# Mutating an antibody Fv against a Planctomycetota HMA domain protein

The target was an HMA domain-containing protein from a Planctomycetota bacterium.

Target sequence: MLRYAVSNLGPETSQGNQEKLLAALRTVEGIKDISLTPAQKEITFNINGPEPKVKVLHAACATAGFTLGNRM

Starting Fv (heavy chain H: and light chain L:, each numbered sequentially; target residues carry no prefix): VH: QVQLQQSGSEMARPGASVKLPCKASGDTSINYYSHWVKQRHGHGPEWIGNILVFLNFANYAEKFKNKVTLTVDRSSRTVYMHLSRLTSEDSAVYYCTREYVYTDDIYWGQGTSLTVSS VL: DILMTQTPLSLPVSLGDQASISCRSSQNLLDSNGAPEFEWYLQRPGQSPKLLIYKISNRDSGVPDRFSGSGSGTDFTLKISRVEAEDLGIYYCFQEVVFPATFGGGTKLEIK

Folding the sequences together gives this model.
């Protein structure tokens, strides 16, 4: 299981914006079981195939208005 | 083996716009960055920007933000670089590249020579 | 933006010499998923740039083993163990870890 910080994800993030983030991350091939933990400002997922490049994950988050941070 | 198809030469007048294509033969993947590079005669290459095709998500160098727009035509599987308000400073060779996101494969086109003159 | 500074600007050599080209980034190039996306290109006169090394130290297909890349953080090096005539041209380092991606200013490898 991989874990990344998402600096502008938090308990204040609307359900609609959380769904946008999930939808964007679901477009990335090779990841599954995507979970948002707004209280921790994190996302988690499992790898199902080659591990995606960080810049691809960053781009997916950015399309939904979120900033990917460091891997935990 | 992927080969990137670019137009060989393009001519334009100052003030006009041009649309430079980049297309791959024999590949249907959308899981790639298309990067664009400018090189003026006698100068080093400059990164213009890119587009991550499956997200339709573009990044631009600040110098090119108000000059360049990158678009994808999914039906023709072609990436276009649009240059606007052309000047003689835009005369250069423009390369497209393709960087696949799930492999280490990077391919370069042979470039389009753009000439802007009155 | 990350500034990529290459030294030397010009490197005159004799055939068979070892050559060493340096590239320094203005920021650490970090990638939590592995080696950062740092590349070396060779541009011969009248040709498009040719990829030599990707992810700091991996040779592209068909690149001779006399080429080697190394480095980390801000300091990166390309070495050519025995320069051949086909190696002459301008070498560029390139980072795509952080957008905007940036090229170095170039190092011209030439016969003295």
């Amino acid at each position: 299981m991989l874990r990344y910080a998402v600096s502008n994800l938090g308990p204040e993030t609307s359900q609609g914006n959380q769904e946008k983030l999930l939808a964007a991350l679901r477009t990335v091939e090779g990841i599954k079981d995507i979970s948002l933990t707004p209280a921790q400002k994190e996302i988690t997922f499992n790898i199902n195939g080659p591990e995606p490049k960080v810049k691809v994950l960053h781009a997916a988050c950015a399309t939904a208005g979120f900033t990917l941070g460091n891997r935990m | 083996q992927v080969q990137l198809q670019q137009s060989g030469s393009e001519m334009a007048r100052p003030g006009a716009s041009v649309k430079l294509p980049c297309k791959a033969s024999g590949d249907t993947s959308i899981n790639y960055y298309s990067h664009w590079v400018k090189q003026r005669h006698g100068h080093g290459p400059e990164w213009i920007g890119n587009i991550l095709v499956f997200l339709n998500f573009a990044n631009y160098a600040e110098k090119f933000k108000n000059k360049v727009t990158l678009t994808v035509d999914r039906s023709s599987r072609t990436v276009y670089m649009h240059l606007s308000r052309l000047t003689s400073e835009d005369s250069a060779v423009y390369y497209c590249t393709r960087e696949y996101v799930y492999t280490d494969d990077i391919y370069w086109g042979q470039g389009t020579s753009l000439t802007v003159s009155s | 933006d990350i500034l990529m500074t290459q030294t030397p600007l010009s490197l005159p050599v004799s055939l068979g010499d070892q050559a060493s080209i340096s590239c320094r980034s203005s920021q650490n190039l970090l990638d939590s998923n592995g080696a950062p996306e740092f590349e070396w290109y060779l541009q011969r006169p009248g040709q498009s740039p040719k990829l030599l090394i990707y992810k700091i130290s991996n040779r592209d297909s068909g690149v001779p083993d006399r080429f080697s890349g190394s480095g980390s953080g801000t300091d990166f090096t390309l070495k050519i163990s025995r320069v051949e005539a086909e190696d002459l041209g301008i070498y560029y380092c390139f980072q795509e870890v952080v957008f905007p991606a940036t090229f170095g200013g170039g190092t011209k490898l030439e016969i003295k």

All structures and binding effects described here were computed, and none was measured.

## Design 1: H:D104Y

With H:D104Y in CDR-H3, the Fv was far more likely to bind, by the model. The aspartate had made no lasting contact with the target, whereas the tyrosine lay against Lys53, in a target loop. The backbones of H:Val101 and H:Thr103 also gained hydrogen bonds to that lysine. An aromatic ring suits the long aliphatic stem of a lysine, and it probably helped settle CDR-H3 around this one. This became the working design.

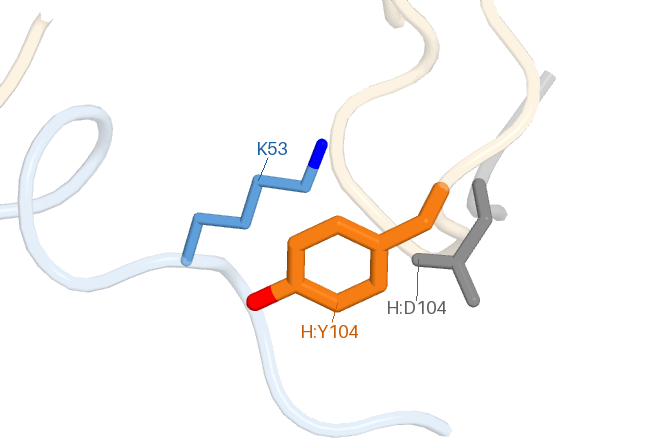
H:D104Y beside Lys53, with the old side chain in gray, the new one in orange and the target residue in blue. Only one of the repeated predictions is pictured each time, with dashes for its possible hydrogen bonds; the text goes by what most predictions agree on, which may be fewer bonds.

## Design 2: H:F57Y

H:F57Y, in CDR-H2, left the ranking essentially unchanged. Both rings rested on Ala59, Ala62 and Thr63 of a target helix, and the added hydroxyl found no hydrogen-bond partner on the target. The working design kept its phenylalanine.

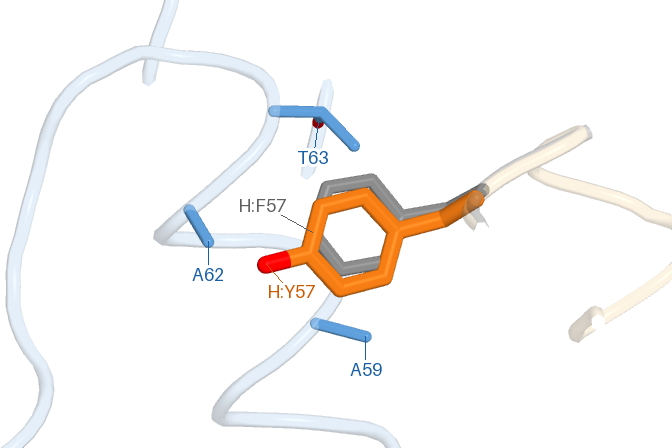
H:F57Y with Ala59, Ala62 and Thr63.

## Design 3: H:F57I, H:Y100H and L:S32T

The combination of H:F57I, H:Y100H and L:S32T ranked far lower and was dropped. Of the three helix residues under H:Phe57, isoleucine reached only Thr63, and H:Leu52 lost Val56 as well. H:His100 preserved the backbone hydrogen bond to Lys53. In CDR-L1, serine had grazed Asn70 and Arg71, while threonine grazed only Asn70. Thinner hydrophobic coverage of the helix was a plausible cause, although no mutation was tested separately.

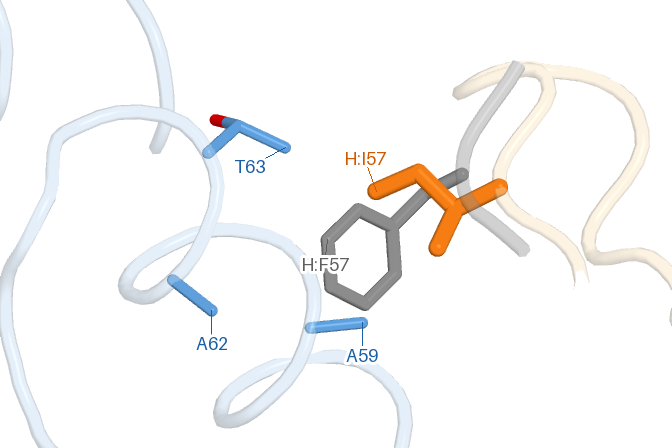
H:F57I with Ala59, Ala62 and Thr63.

## Design 4: H:L55E

The predicted effect of H:L55E, in CDR-H2, was strongly negative. Leucine had covered Ala59, Ala60 and Thr63; glutamate kept only Thr63, and the Fv shifted on the target. H:Tyr33 traded its hydrogen bond to the Lys55 backbone for bonds to His58 and the Ala59 backbone. H:Asn31 lost its hydrogen bond to Glu29, and H:Leu52 came off Val56. The alanine-rich surface offered nothing to compensate a carboxylate, which probably drove the rearrangement. Leucine stayed.

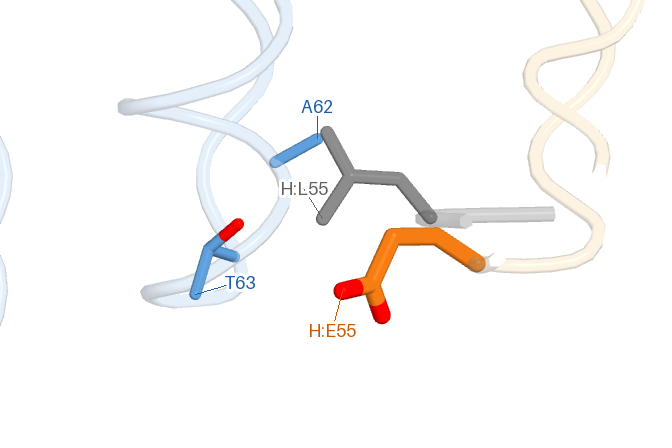
H:L55E with Ala62 and Thr63, the old binder superimposed on the new pose.

## Design 5: H:L55Y

H:L55Y was heavily disfavored by the calculation. Tyrosine also held on to Thr63 alone, and the pose moved again, separating H:Asn31 from Glu29, H:Leu52 from Val56 and H:Phe54 from Val28. Removing the charge was thus not enough: the site seemed to need leucine's compact, branched shape as well as a nonpolar surface. The working design stood.

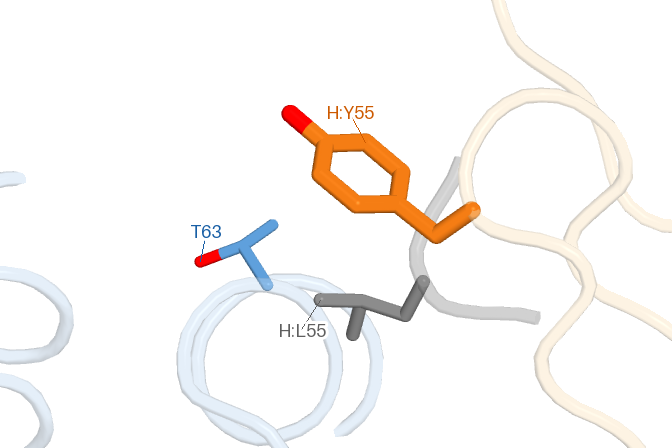
H:L55Y with Thr63, the old binder superimposed on the new pose.

## Design 6: H:Y100D, L:E96D and L:V98L

Together, H:Y100D, L:E96D and L:V98L ranked better, and all three entered the working design. Their own contacts changed little. H:Asp100 kept the backbone hydrogen bond to Lys53, the shorter L:Asp96 in CDR-L3 kept the salt bridge to Lys55, and nearby L:Leu98, like the valine before it, had no steady partner.

The gains appeared elsewhere, as H:Tyr33 met Val56 and L:Ser32 formed a hydrogen bond to Asn70. Extra negative charge near two lysines may have helped, but the improvement could not be assigned to any one mutation.

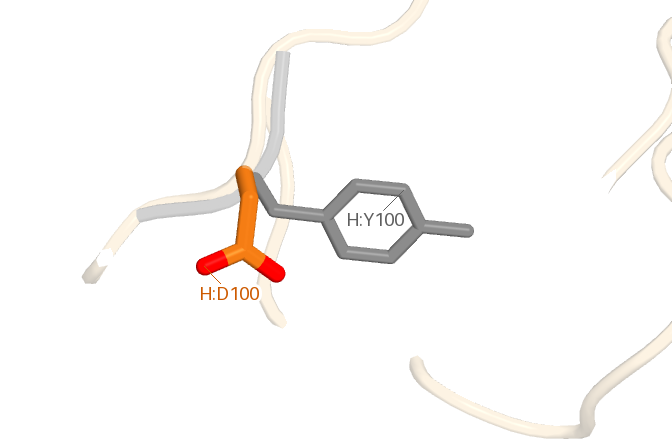
H:Y100D, with no target residue near enough to be drawn.

## Design 7: L:S32R

L:S32R ranked neither higher nor lower to any real extent. Serine's hydrogen bond to Asn70 gave way to arginine leaning against the same residue. This part of CDR-L1 apparently had room for a long side chain but did not reward it, so serine was retained.

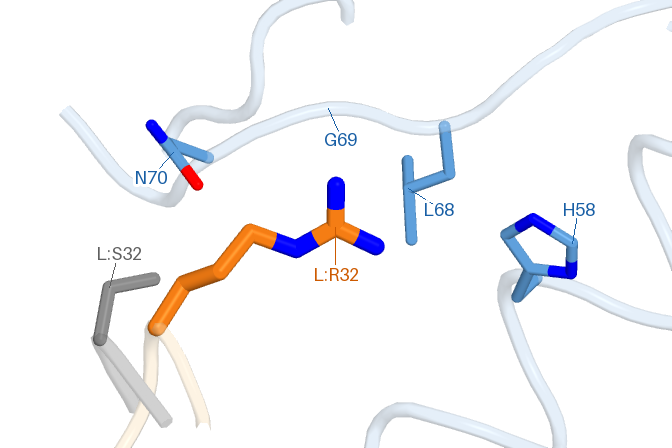
L:S32R with His58, Leu68, Gly69 and Asn70.

## Design 8: H:N31Y

H:N31Y, in CDR-H1, made the Fv less likely to bind, by the model. The asparagine had hydrogen-bonded to Glu29 in a target loop, whereas tyrosine merely lay against it, and H:Tyr33 lost its contact with Val56. A small polar partner appeared to suit that glutamate better than a ring did, at least in this background. The mutation was set aside.

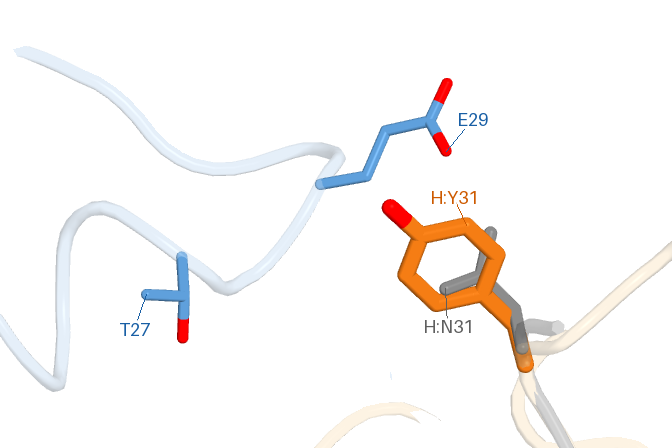
H:N31Y with Thr27 and Glu29.

## Design 9: H:L55W

With H:L55W, the design ranked far worse and was not kept. The calculation could not place the Fv reliably, so there were no trustworthy new contacts to compare with leucine's on Ala59, Ala60 and Thr63. In keeping with the tyrosine result, the indole was probably too bulky to sit so close to the helix.

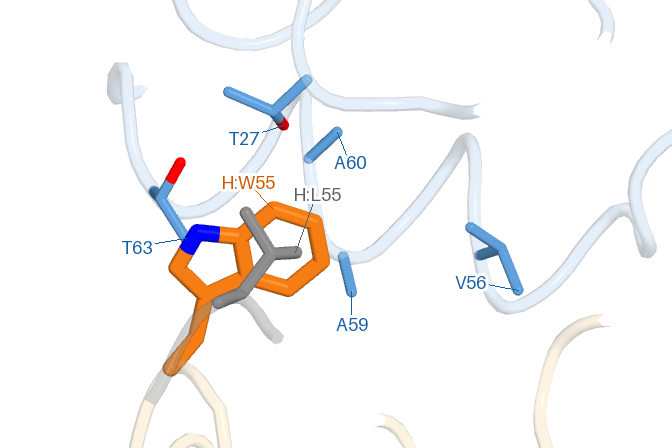
H:L55W with Thr27, Val56, Ala59, Ala60 and Thr63.

## Design 10: H:L55N, H:T103S and L:S32G

The calculation strongly disfavored the set of H:L55N, H:T103S and L:S32G, leaving the working design as it was. H:Asn55 lost both alanines and only brushed Thr63. H:Phe54 came away from Thr27 and Val28, and H:Tyr33 from Val56. H:Ser103 maintained the backbone hydrogen bond to Lys53, but L:Gly32 gave up the bond to Asn70.

Asparagine is close to leucine in size but polar, and given the earlier single mutations at H:55 it was the likeliest cause. The other two changes could still have contributed.

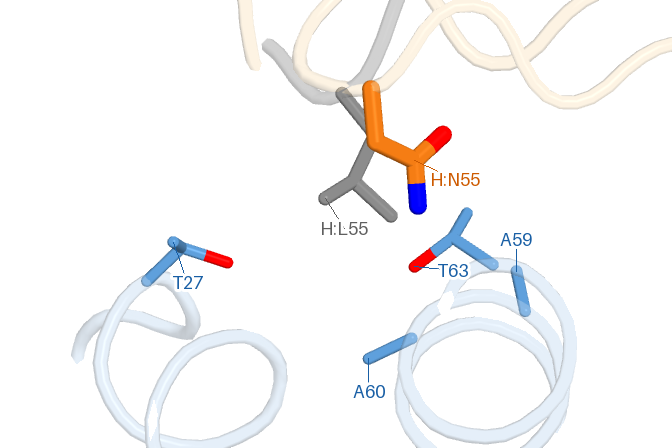
H:L55N with Thr27, Ala59, Ala60 and Thr63.

## Design 11: L:P36T

The predicted effect of L:P36T was neutral. Neither proline nor threonine at this CDR-L1 position made steady contact with the target, and the loop seemed able to do without proline's rigidity. The mutation was not carried forward.

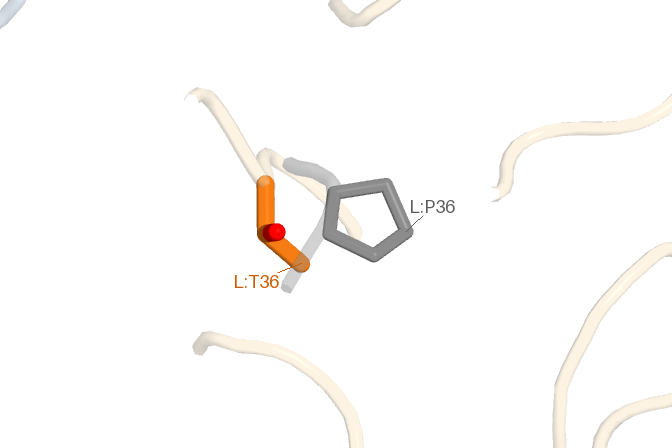
L:P36T, with no target residue within drawing range.

## Design 12: L:L30P

L:L30P, also in CDR-L1, ranked about level with the working design. Neither residue engaged the target consistently. Proline restricts the backbone and removes an amide hydrogen, but the loop apparently tolerated that here. Leucine remained.

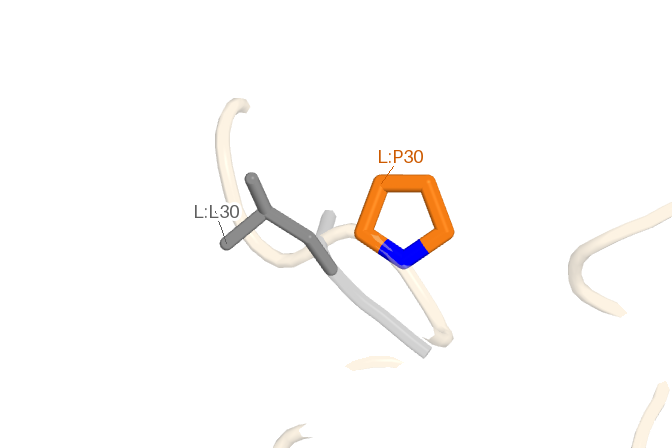
L:L30P, with no target residue close enough to show.

## Design 13: H:N31Y, H:V101A and L:E37M

Combining H:N31Y, H:V101A and L:E37M had little net effect on the ranking, and none was adopted. H:Tyr31 again replaced the hydrogen bond to Glu29 with simple packing. H:Ala101 lost Val56 but kept its main-chain bond with Lys53. In CDR-L1, L:Glu37 had lain against Lys55 and formed a salt bridge with it, whereas methionine only skimmed Lys53 and Lys55.

Since H:N31Y alone had ranked lower, the other mutations may have offset it. The contacts, mostly losses, did not explain how.

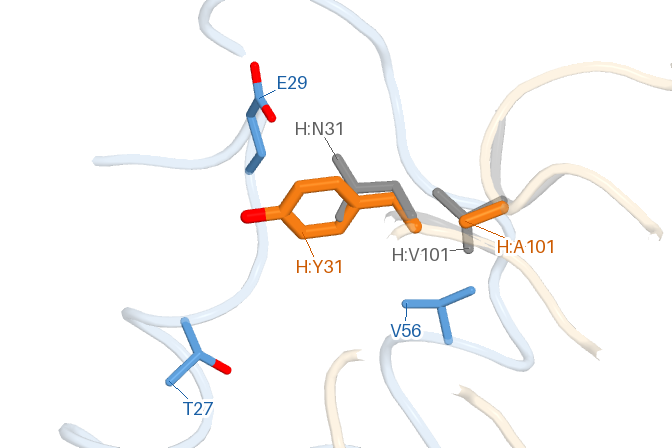
H:V101A and H:N31Y with Thr27, Glu29 and Val56.

## Design 14: L:P100S

L:P100S, in CDR-L3, had a positive predicted effect and joined the working design. Neither proline nor serine made a stable target contact, but the neighbors gained: L:Leu98 reached His58, and L:Phe99 settled onto His58 and Ala59. Removing the proline may have freed the loop to fit against the helix. The improvement came despite the loss of the salt bridge between L:Glu37 and Lys55.

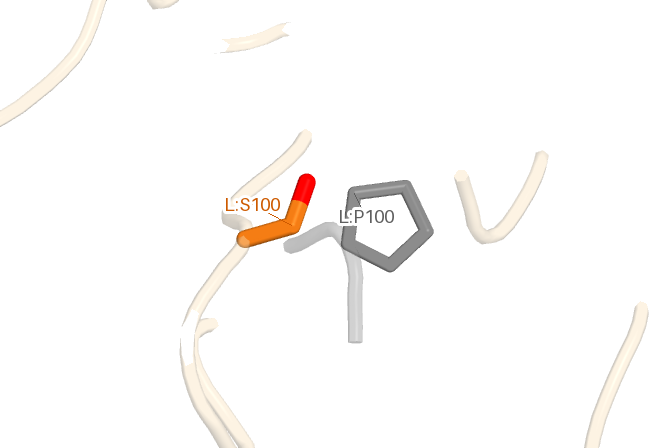
L:P100S, with no target residue near enough to appear.

## Design 15: H:V101A

On its own, H:V101A was neither favored nor disfavored by the calculation. Alanine again gave up the contact with Val56 while preserving the backbone-to-backbone hydrogen bond with Lys53. The main chain therefore seemed to matter more than the side chain, perhaps because other heavy-chain residues already covered Val56. Valine was kept.

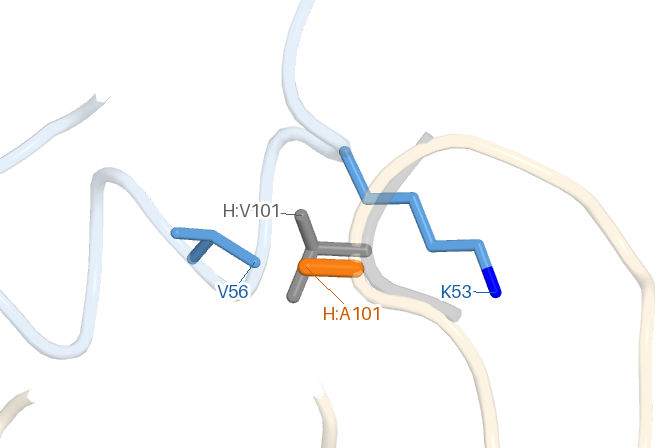
H:V101A with Lys53 and Val56.

## The resulting Fv

Design 14 was the best overall. It carried H:Y100D, H:D104Y, L:E96D, L:V98L and L:P100S, ranked far higher than the starting Fv, and had a confidently predicted interface.

Final sequence: VH: QVQLQQSGSEMARPGASVKLPCKASGDTSINYYSHWVKQRHGHGPEWIGNILVFLNFANYAEKFKNKVTLTVDRSSRTVYMHLSRLTSEDSAVYYCTREDVYTYDIYWGQGTSLTVSS VL: DILMTQTPLSLPVSLGDQASISCRSSQNLLDSNGAPEFEWYLQRPGQSPKLLIYKISNRDSGVPDRFSGSGSGTDFTLKISRVEAEDLGIYYCFQDVLFSATFGGGTKLEIK

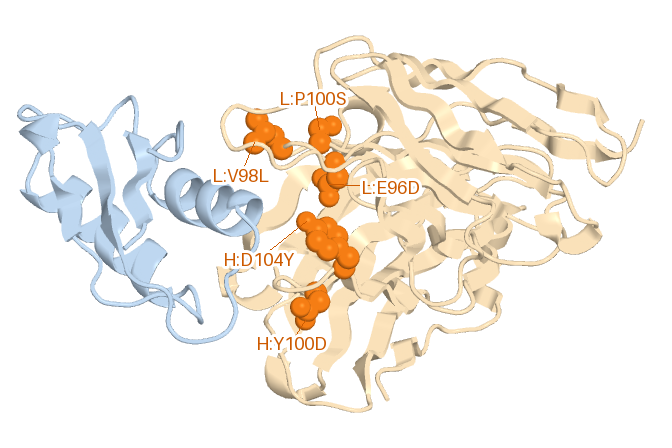
The whole final complex, with the target in pale blue, the binder in pale orange and side chains that differ from the start as orange spheres.

## What the target wanted from a binder

The predictions favored close hydrophobic coverage of the helix bearing Val56, Ala59, Ala60 and Thr63, supplied by H:Leu52, H:Phe54, H:Leu55 and H:Phe57. Leucine at H:55 looked especially important, since every design with a charged, polar or aromatic replacement ranked far worse. At H:57, phenylalanine and tyrosine served equally, while isoleucine covered less and appeared only in a disfavored combination. On the light-chain side, serine at L:100 was preferred to proline, with L:Leu98 and L:Phe99 lying against His58.

Lys53 and Lys55 formed the other anchor. The favored arrangement combined salt bridges from H:Glu99 and L:Asp96, backbone hydrogen bonds from CDR-H3 to Lys53, and tyrosines at H:104 and H:33 alongside the lysines. Not every acid was needed: tyrosine ranked far above aspartate at H:104, and the L:Glu37 salt bridge appeared dispensable.

Toward the edge, the model preferred H:Asn31 hydrogen-bonded to Glu29 over a lone change to tyrosine, and it tolerated the single mutations tried at L:30, L:32, L:36 and H:101. Above all, the predictions argued against putting charge, polarity or extra bulk at H:55, where the binder met the helix's small alanines.